# Reshaping a minibinder against a MarR family regulator

The surface that the binder covered was a mixture of helix, strand and loop, rich in arginine and lysine, with a few hydrophobic side chains among the charges. It belonged to a DNA-binding transcriptional regulator of the MarR family from Erythrobacteraceae, and the binder was a helical minibinder of 84 residues. All structures and outcomes here were computed, and none was measured experimentally.

Target sequence: MDAMIGAKTNRLFKALQTAVEELGPNLPPRQLMALLLIAEADRVGSPIGVRDIDRALGDLPNGSASKLLKTMMHTEGPRKAGVANTVISERDPTDLRRYTLTLTPKGRQIVEKVLRHL

Starting binder: SAELERKADERYDYLMSVLPGEPRGLAVSDIFEAIAEGDKSEEDLKEMADNAVDDFFEDPSLSKEEVKRIAREYVIAILKEKAQ

Co-folded model of the target and the binder:
Amino acid sequence: MDAMIGAKTNRLFKALQTAVEELGPNLPPRQLMALLLIAEADRVGSPIGVRDIDRALGDLPNGSASKLLKTMMHTEGPRKAGVANTVISERDPTDLRRYTLTLTPKGRQIVEKVLRHL
Amino acid sequence: SAELERKADERYDYLMSVLPGEPRGLAVSDIFEAIAEGDKSEEDLKEMADNAVDDFFEDPSLSKEEVKRIAREYVIAILKEKAQ
């Protein structure tokens, strides 16, 4: 019982440690959660949008899900932020007022490294 | 109605022109999808519109308050379109 809890604790610690190393020491937990939600949607081929992120994270101020995703989508400039260029949006071909979210190659690699510990 | 759709499209086009880059599409999509879900009050949607402008608007040559007015009008236009 205690040994099983200890093993789970160590695996989770290493996964989070990897996330911080790859994404930055000031990584908000909700950005990691957003990455994981997008990764799972990407893996199963199911469209995911900003409202799905908002709903899953819960109790966010109005409009804060898109704000949270904003820094993860930056692709230009001298920024060395670890979360930058991990997410991309594309227009939904069935409704041009909607956007879907996917991981970039950088985002996929990081999530893969994190998940290897679990 | 065609007039309601035209009003919504005009406001959409304006917001897409004044909010920056790919993240602007995300903020406008957030508002549209929130209205489609139907679980936010009109007051919450207007707050959402204000927050989108505060978070994404970067053009110093335009009035932020005017952009907020148009973002709130977009909310109203989509609500009316949906009610039809």
């Amino acid at each position: 019982m205690d040994a099983m809890i200890g093993a789970k604790t160590n695996r989770l610690f290493k996964a989070l440690q990897t996330a911080v190393e790859e994404l930055g020491p000031n990584l908000p937990p909700r950005q990691l959660m957003a990455l994981l939600l997008i990764a799972e949607a990407d893996r199963v081929g199911s469209p995911i949008g900003v409202r799905d992120i908002d709903r899953a994270l819960g109790d966010l101020p109005n409009g804060s899900a898109s704000k949270l995703l904003k820094t993860m989508m930056h692709t230009e400039g001298p920024r060395k932020a670890g979360v930058a260029n991990t997410v991309i949006s594309e227009r939904d071909p069935t409704d041009l007022r909607r956007y879907t979210l996917t991981l970039t190659p950088k985002g996929r690699q990081i999530v893969e490294k994190v998940l290897r510990h679990l | 109605s065609a007039e309601l759709e035209r009003k919504a499209d005009e406001r959409y086009d304006y917001l897409m022109s004044v909010l920056p880059g790919e993240p602007r599409g995300l903020a406008v999509s957030d508002i549209f999808e929130a209205i489609a879900e139907g679980d936010k009050s009109e007051e919450d949607l207007k707050e959402m519109a204000d927050n989108a402008v505060d978070d994404f608007f970067e053009d110093p040559s335009l009035s932020k308050e005017e952009v907020k007015r148009i973002a709130r009008e977009y909310v109203i236009a989509i609500l009316k379109e949906k009610a039809q």

The binder's second helix ran from the target's V50, S66 and L69 across to R51, R98 and Y99. Its third helix lay along target N62, G63, K67 and K70, while its first and fourth reached target R97. Each step made replacements in the current lead, initially this starting design, and was compared with that lead.

## Step 1: Y12→F and E81→V

In the binder's first helix, Y12 hydrogen-bonded to target R91 and rested against R97. E81, in the fourth helix, formed a salt bridge with that same R97.

For binding to the target, Y12→F with E81→V was predicted to be neutral, and the lead stayed as it was. F12 still touched R97 but had no hydroxyl for R91, and V81 made no steady contact. Neither polar link seemed essential, although a new hydrogen bond from binder E47 to target N62 may have compensated.

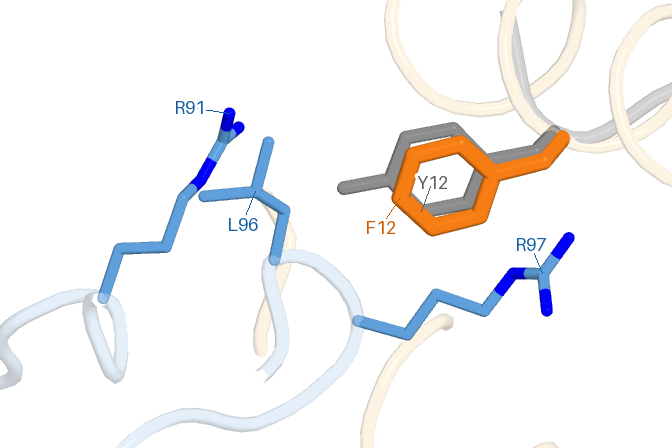
Y12→F near target R91, L96 and R97, with the old side chain in gray, the new one in orange and the target's residues in blue. In every panel, a dashed line is a polar contact in that particular model; the text follows the consensus of the predictions, so the two can differ.

## Step 2: L26→R

Binder L26, in the second helix, sat among target V50, S66, L69 and M73.

Variant L26→R behaved as a compromised binder in the prediction and was dropped. It could not be placed reliably on the target. The likely trouble was a long, charged side chain entering a largely hydrophobic patch on an already basic surface.

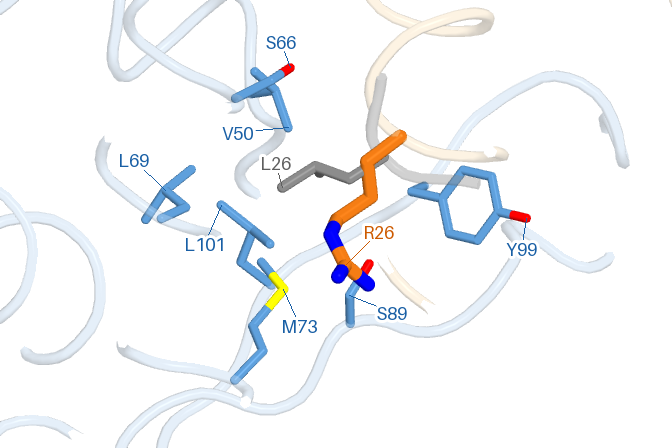
L26→R among target V50, S66, L69, M73, Y99 and L101.

## Step 3: G25→W and E33→D

Both positions lay in the binder's second helix. G25 only grazed target Y99, whereas E33 lay against target R51 and R98 and paired its charge with R98.

With G25→W and E33→D, the binder's predicted hold was weaker, and the lead was unchanged. No dependable binding geometry emerged. Tryptophan may have crowded the interface, or the shorter acid may have fallen short of R98; the pair could not distinguish these possibilities.

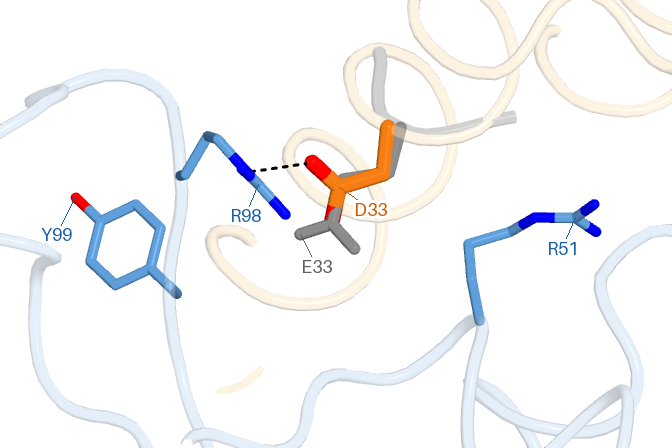
E33→D beside target R51, R98 and Y99.

## Step 4: Y12→F and P23→I

Y12→F again removed the hydroxyl that met target R91, this time together with P23→I in the loop before the binder's second helix. The proline had touched target K70.

The computed effect on binding was neutral, so neither replacement was kept. F12 stayed against R97, I23 reached both K70 and target M73, and binder E22 gained a hydrogen bond to target H74. A second tie involving F12 suggested that the hydroxyl was dispensable.

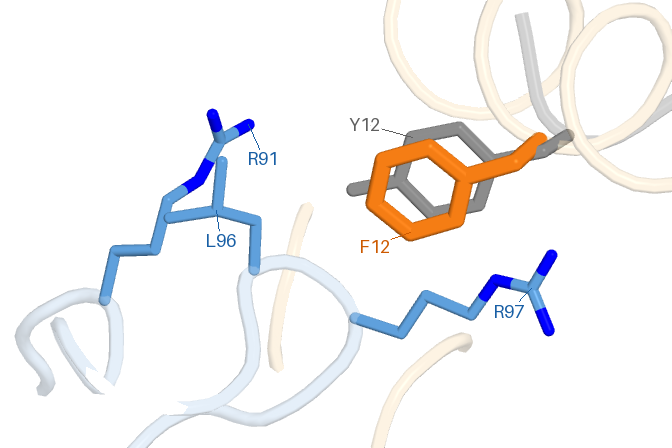
Y12→F beside target R91, L96 and R97.

## Step 5: D9→Q and Y12→I

These neighbours in the binder's first helix both engaged target R97, D9 through a salt bridge and Y12 through its ring. Y12 also bonded to target R91.

This variant came out as a poorer predicted binder and was set aside. Its position on the target was uncertain. Removing a negative charge and an aromatic face together probably left R97 with too little support, though either loss might have dominated.

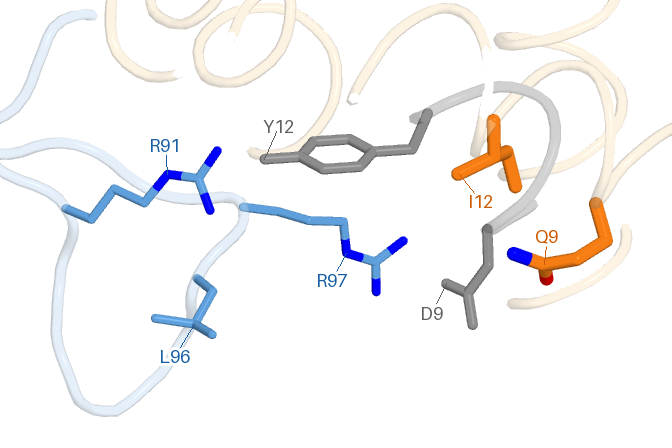
D9→Q and Y12→I near target R91, L96 and R97.

## Step 6: F32→L and F56→W

Binder F32, in the second helix, leaned on target R97 and R98. F56, in the third, covered target S66, K67 and K70.

With F32→L and F56→W, the modelled grip was weaker, and the starting design remained the lead. The variant had no trustworthy placement. Leucine lacked the flat face that suits arginine, and tryptophan may have been too bulky for its site, but neither was tested alone.

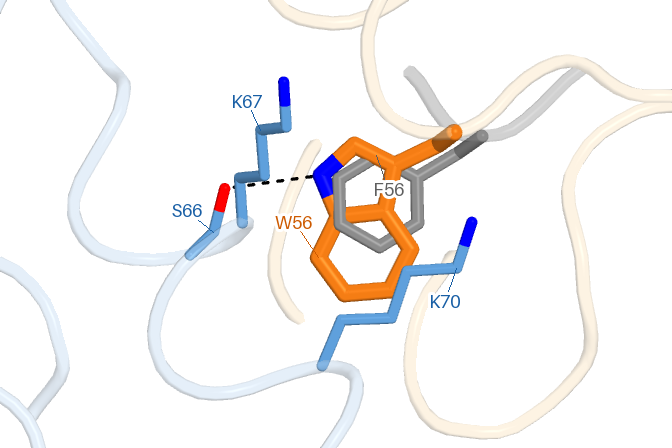
F56→W beside target S66, K67 and K70.

## Step 7: F32→Y

This replacement added a hydroxyl to the binder ring that lay against target R97 and R98.

For binding, F32→Y was predicted to be beneficial, and the variant became the current lead. Y32 stayed against R97 and reached target D95, touching it and forming a hydrogen bond. Elsewhere, binder E47 bonded to target N62, while binder Y12 and M48 lost contact with target R97 and G63, respectively. The gain belonged to this single replacement, most likely because tyrosine kept the ring and also offered a donor to the aspartate.

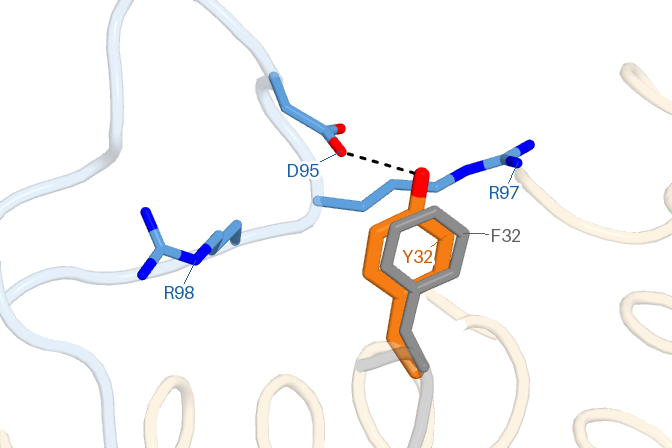
F32→Y with target D95, R97 and R98.

## Step 8: P23→A and K80→E

In the current lead, the binder's loop residue P23 touched target K70 and M73. K80, in the fourth helix, had no steady partner on the target.

The variant carrying P23→A and K80→E behaved as an improved binder in the model and took over as lead. A23 kept both contacts, binder E22 gained a hydrogen bond to the backbone of target T75, and Y12 returned to target R97. Alanine may have let the loop settle. E80 made no steady contact either, but the charge reversal could have suited this basic surface from a distance, so the credit could not be divided.

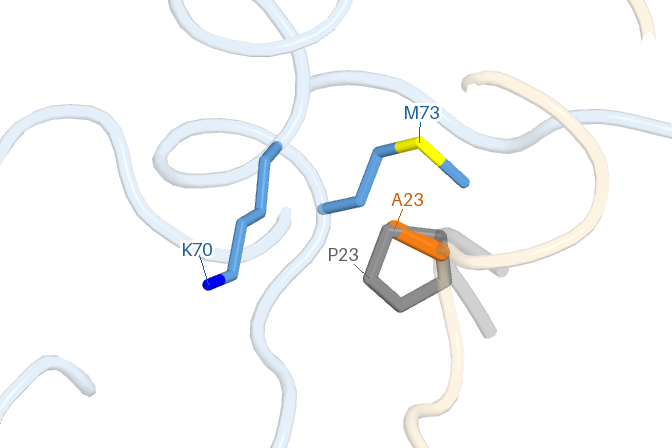
P23→A next to target K70 and M73.

## Step 9: G25→L and D55→E

Binder G25 skimmed target Y99. D55, in the third helix, lay against target K67 and formed a salt bridge with it, and also shared a backbone hydrogen bond with target K70.

With G25→L and D55→E, the predicted hold was weaker, and the pair was discarded. L25 did reach Y99, and E55 moved its salt bridge to K70. However, binder E22 lost its bond to the target T75 backbone, and binder A23 and S29 lost contact with target M73 and R98, respectively. As in step 3, bulk at position 25 may have displaced its neighbours, though both tests included another replacement.

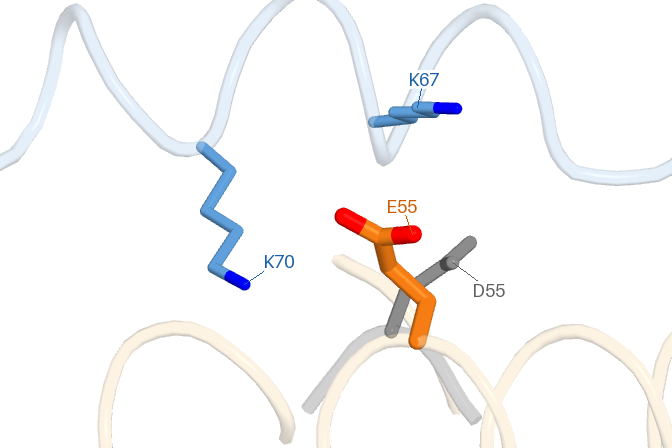
D55→E between target K67 and K70.

## Step 10: E22→S and Y32→I

The binder's loop residue E22 hydrogen-bonded to target T75, including its backbone. Y32 bonded to target D95 and lay along R97 and R98.

E22→S with Y32→I was predicted to be strongly detrimental, and the lead stood. S22 merely brushed target M73, and I32 retained only R97. Binder Y12 and I78 also came away from R97, and E33 lost a bond to the target R51 backbone. Giving up polar anchors in two separate places probably explained the size of the loss.

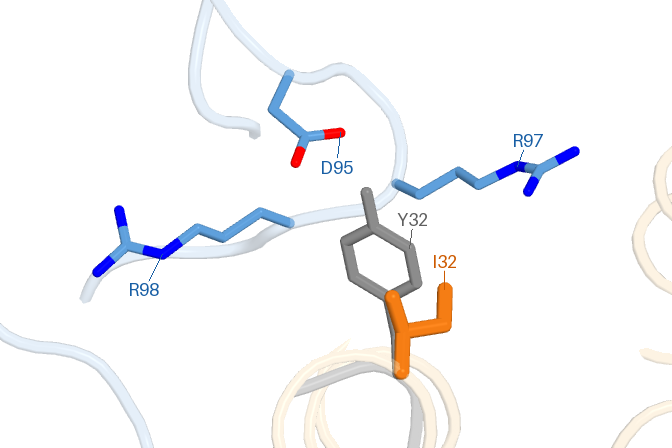
Y32→I near target D95, R97 and R98.

## Step 11: E33→A and N51→Y

Binder E33 lay between target R51 and R98, bonding to the backbone of the first and forming a salt bridge with the second. Binder N51, in the third helix, hydrogen-bonded to the backbone of target N62.

This variant was modelled as a severely compromised binder and went no further. A33 touched only R51, and Y51 leaned on N62 without the hydrogen bond. The binder's E22–A23 loop also lost contacts. Nonpolar contact apparently could not replace the specific polar pairings.

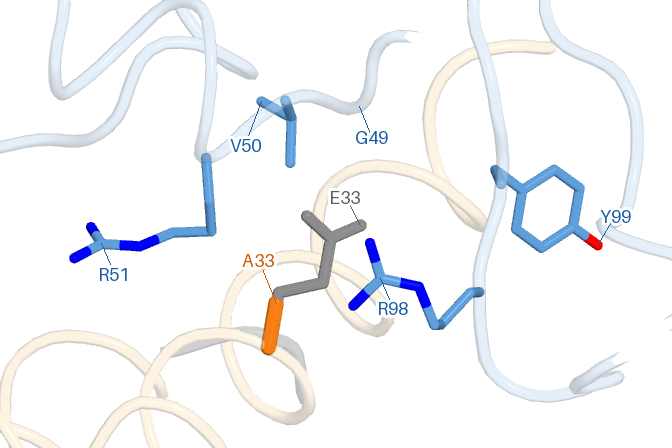
E33→A near target V50, R51, R98 and Y99.

## Step 12: D9→E and F56→D

Binder D9 formed a salt bridge with target R97, and the ring of F56 rested on target S66 and K70.

With D9→E and F56→D, the computed hold was weaker, so the lead did not change. E9 kept its charge but scarcely met R97. D56 gained a salt bridge with K70 while giving up the ring's contacts. Charge alone seemed insufficient: aspartate's reach may have mattered at 9, and phenylalanine's shape at 56.

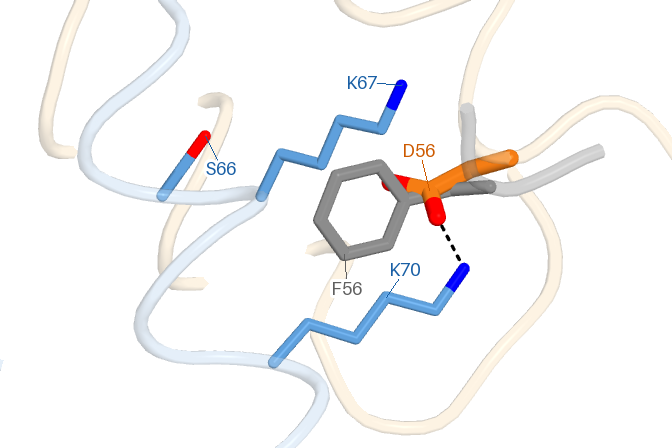
F56→D beside target S66, K67 and K70.

## Step 13: S29→W and E47→I

S29, in the binder's second helix, nestled against target R98 and Y99 and hydrogen-bonded to the Y99 backbone. E47, in the third, bonded to target N62.

For binding, S29→W with E47→I was predicted to be highly detrimental, and both were dropped. The model found no convincing arrangement of the complex. Serine's close approach to the target backbone probably left no room for tryptophan, although losing E47's bond and charge could have contributed.

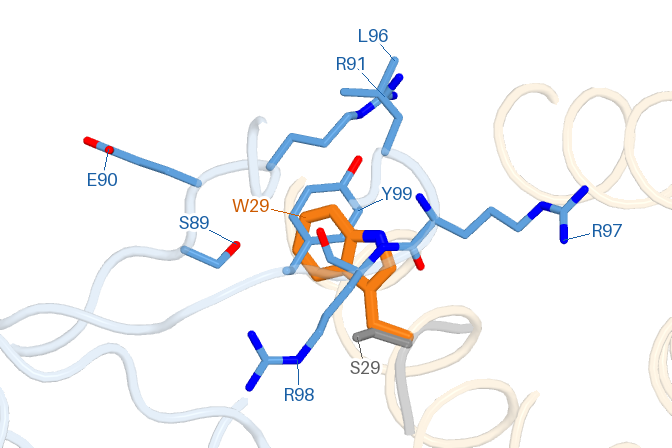
S29→W, with the variant laid onto the earlier design's pose, near target R91, L96, R97, R98 and Y99.

## Step 14: Y32→Q and E33→L

These adjacent binder residues shared target R98. Y32 also engaged target D95 and R97, while E33 supplied the salt bridge to R98 and a bond to the target R51 backbone.

The variant behaved as a much poorer predicted binder and was not kept. Q32 touched only R97, and L33 lay against R51 and R98 with no polar link. Binder S29 gained a bond to the R97 backbone, but D9 and Y12 lost their contacts with that arginine, and E22 lost its bond to the target T75 backbone. The result fitted a preference for a ring at 32 and glutamate at 33.

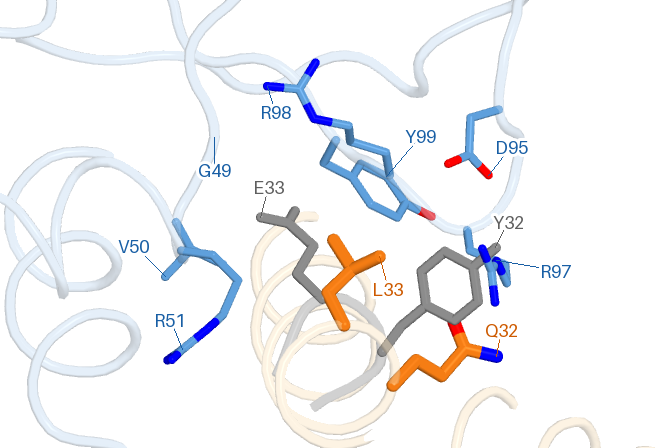
Y32→Q and E33→L near target R51, D95, R97, R98 and Y99.

## Step 15: A23→Y and S29→L

Binder A23 touched target K70 and M73, and S29 sat against target R98 and Y99, bonded to the latter's backbone.

With A23→Y and S29→L, the predicted hold was far weaker, and the lead remained. The complex could not be modelled with any certainty. Position 23 had tolerated isoleucine, so suspicion fell on a second large side chain at 29, though tyrosine may also have overfilled the loop site.

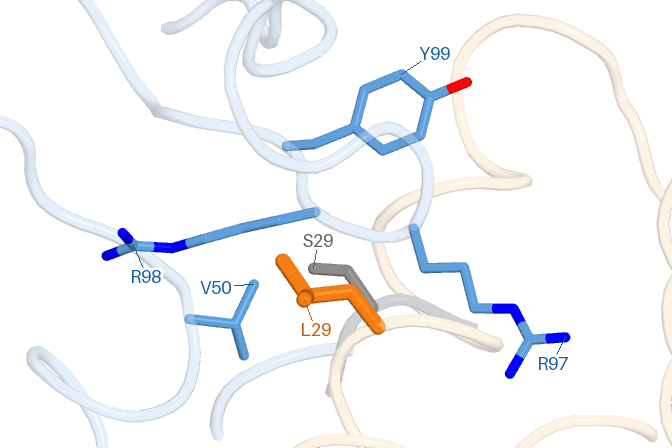
S29→L near target V50, R97, R98 and Y99.

## Step 16: A8→M

A8, in the binder's first helix, made only glancing contact with target R97.

A8→M was computed to be detrimental to binding and was left behind. M8 settled against R97, and binder Y12 and M48 regained target R91 and G63, respectively. Meanwhile, binder S29 and Y32 lost target R98, and A23 lost target M73. The contacts did not clearly explain the outcome, but methionine may have nudged the second helix out of place.

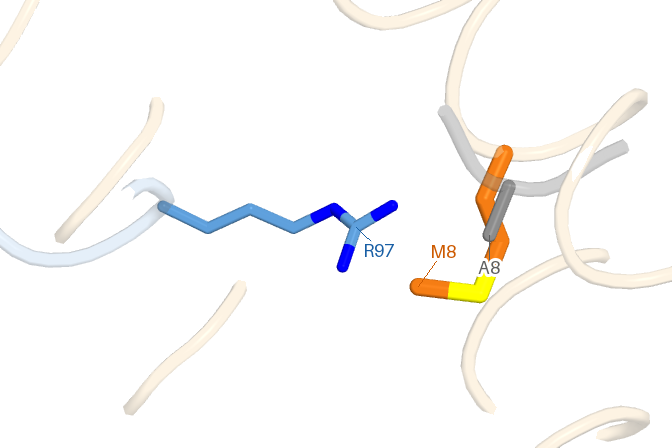
A8→M beside target R97.

## Step 17: A52→I and I78→V

A52, in the binder's third helix, had no steady target contact. I78, in the fourth, rested against target R97.

The variant with A52→I and I78→V behaved as a greatly improved binder in the prediction and became the lead. I52 reached target G63, as did binder M48, while V78 only brushed R97. Binder E22 lay closer against target T75, and E33 lost its bond to the target R51 backbone. Glycine leaves backbone exposed, so isoleucine plausibly filled a gap there. The smaller valine might also have eased the fit around R97, and neither replacement was isolated.

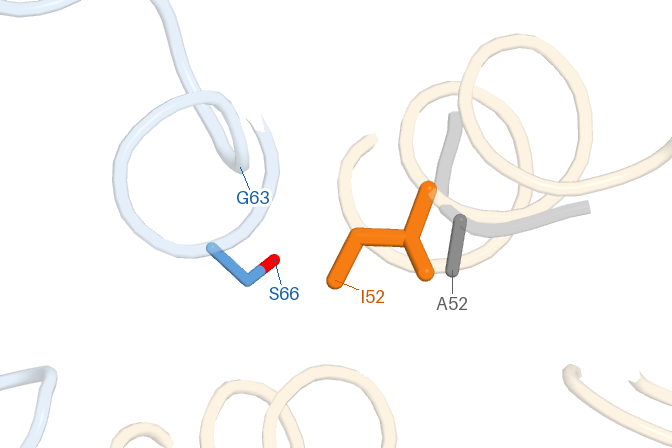
A52→I near target G63 and S66.

## The resulting design

The design from step 17 was the best overall, carrying P23→A, F32→Y, A52→I, I78→V and K80→E. Its predicted binding was far better than that of the start, and its interface was modelled with confidence.

Final binder: SAELERKADERYDYLMSVLPGEARGLAVSDIYEAIAEGDKSEEDLKEMADNIVDDFFEDPSLSKEEVKRIAREYVIAVLEEKAQ

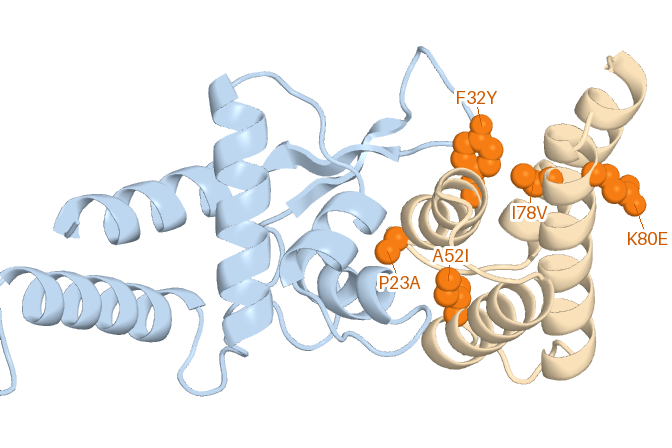
The whole final complex, with the target in pale blue, the binder in pale orange and the side chains that differ from the start as orange spheres.

## What this target wants from a binder

The predictions favored a binder anchored by its second helix. That meant leucine at 26 against target V50 and L69, a small serine at 29 bonded to the target Y99 backbone, tyrosine at 32 bridging target D95 and R97, and glutamate at 33 paired with target R98. Binder D30 and E37 added salt bridges to target R51, but were never varied.

Around this core, the favored design had D9 and a ring at 12 for target R97, E22 for target T75, and alanine at 23. Its third helix offered N51 to target N62, isoleucine at 52 to G63, D55 to K67, and F56 to S66 and K70. V78 and E80 arrived alongside other replacements, so their own value remained uncertain.

The predictions argued against arginine at binder position 26 and methionine at 8. With less certainty, since the replacements came in pairs, they also disfavored bulk at 25 or 29, loss of the ring at 32, and changes to the length or charge of the acids at 9, 33 and 55. On this basic surface, they favored negative charge that was accurately placed and supported by closely fitting hydrophobic side chains.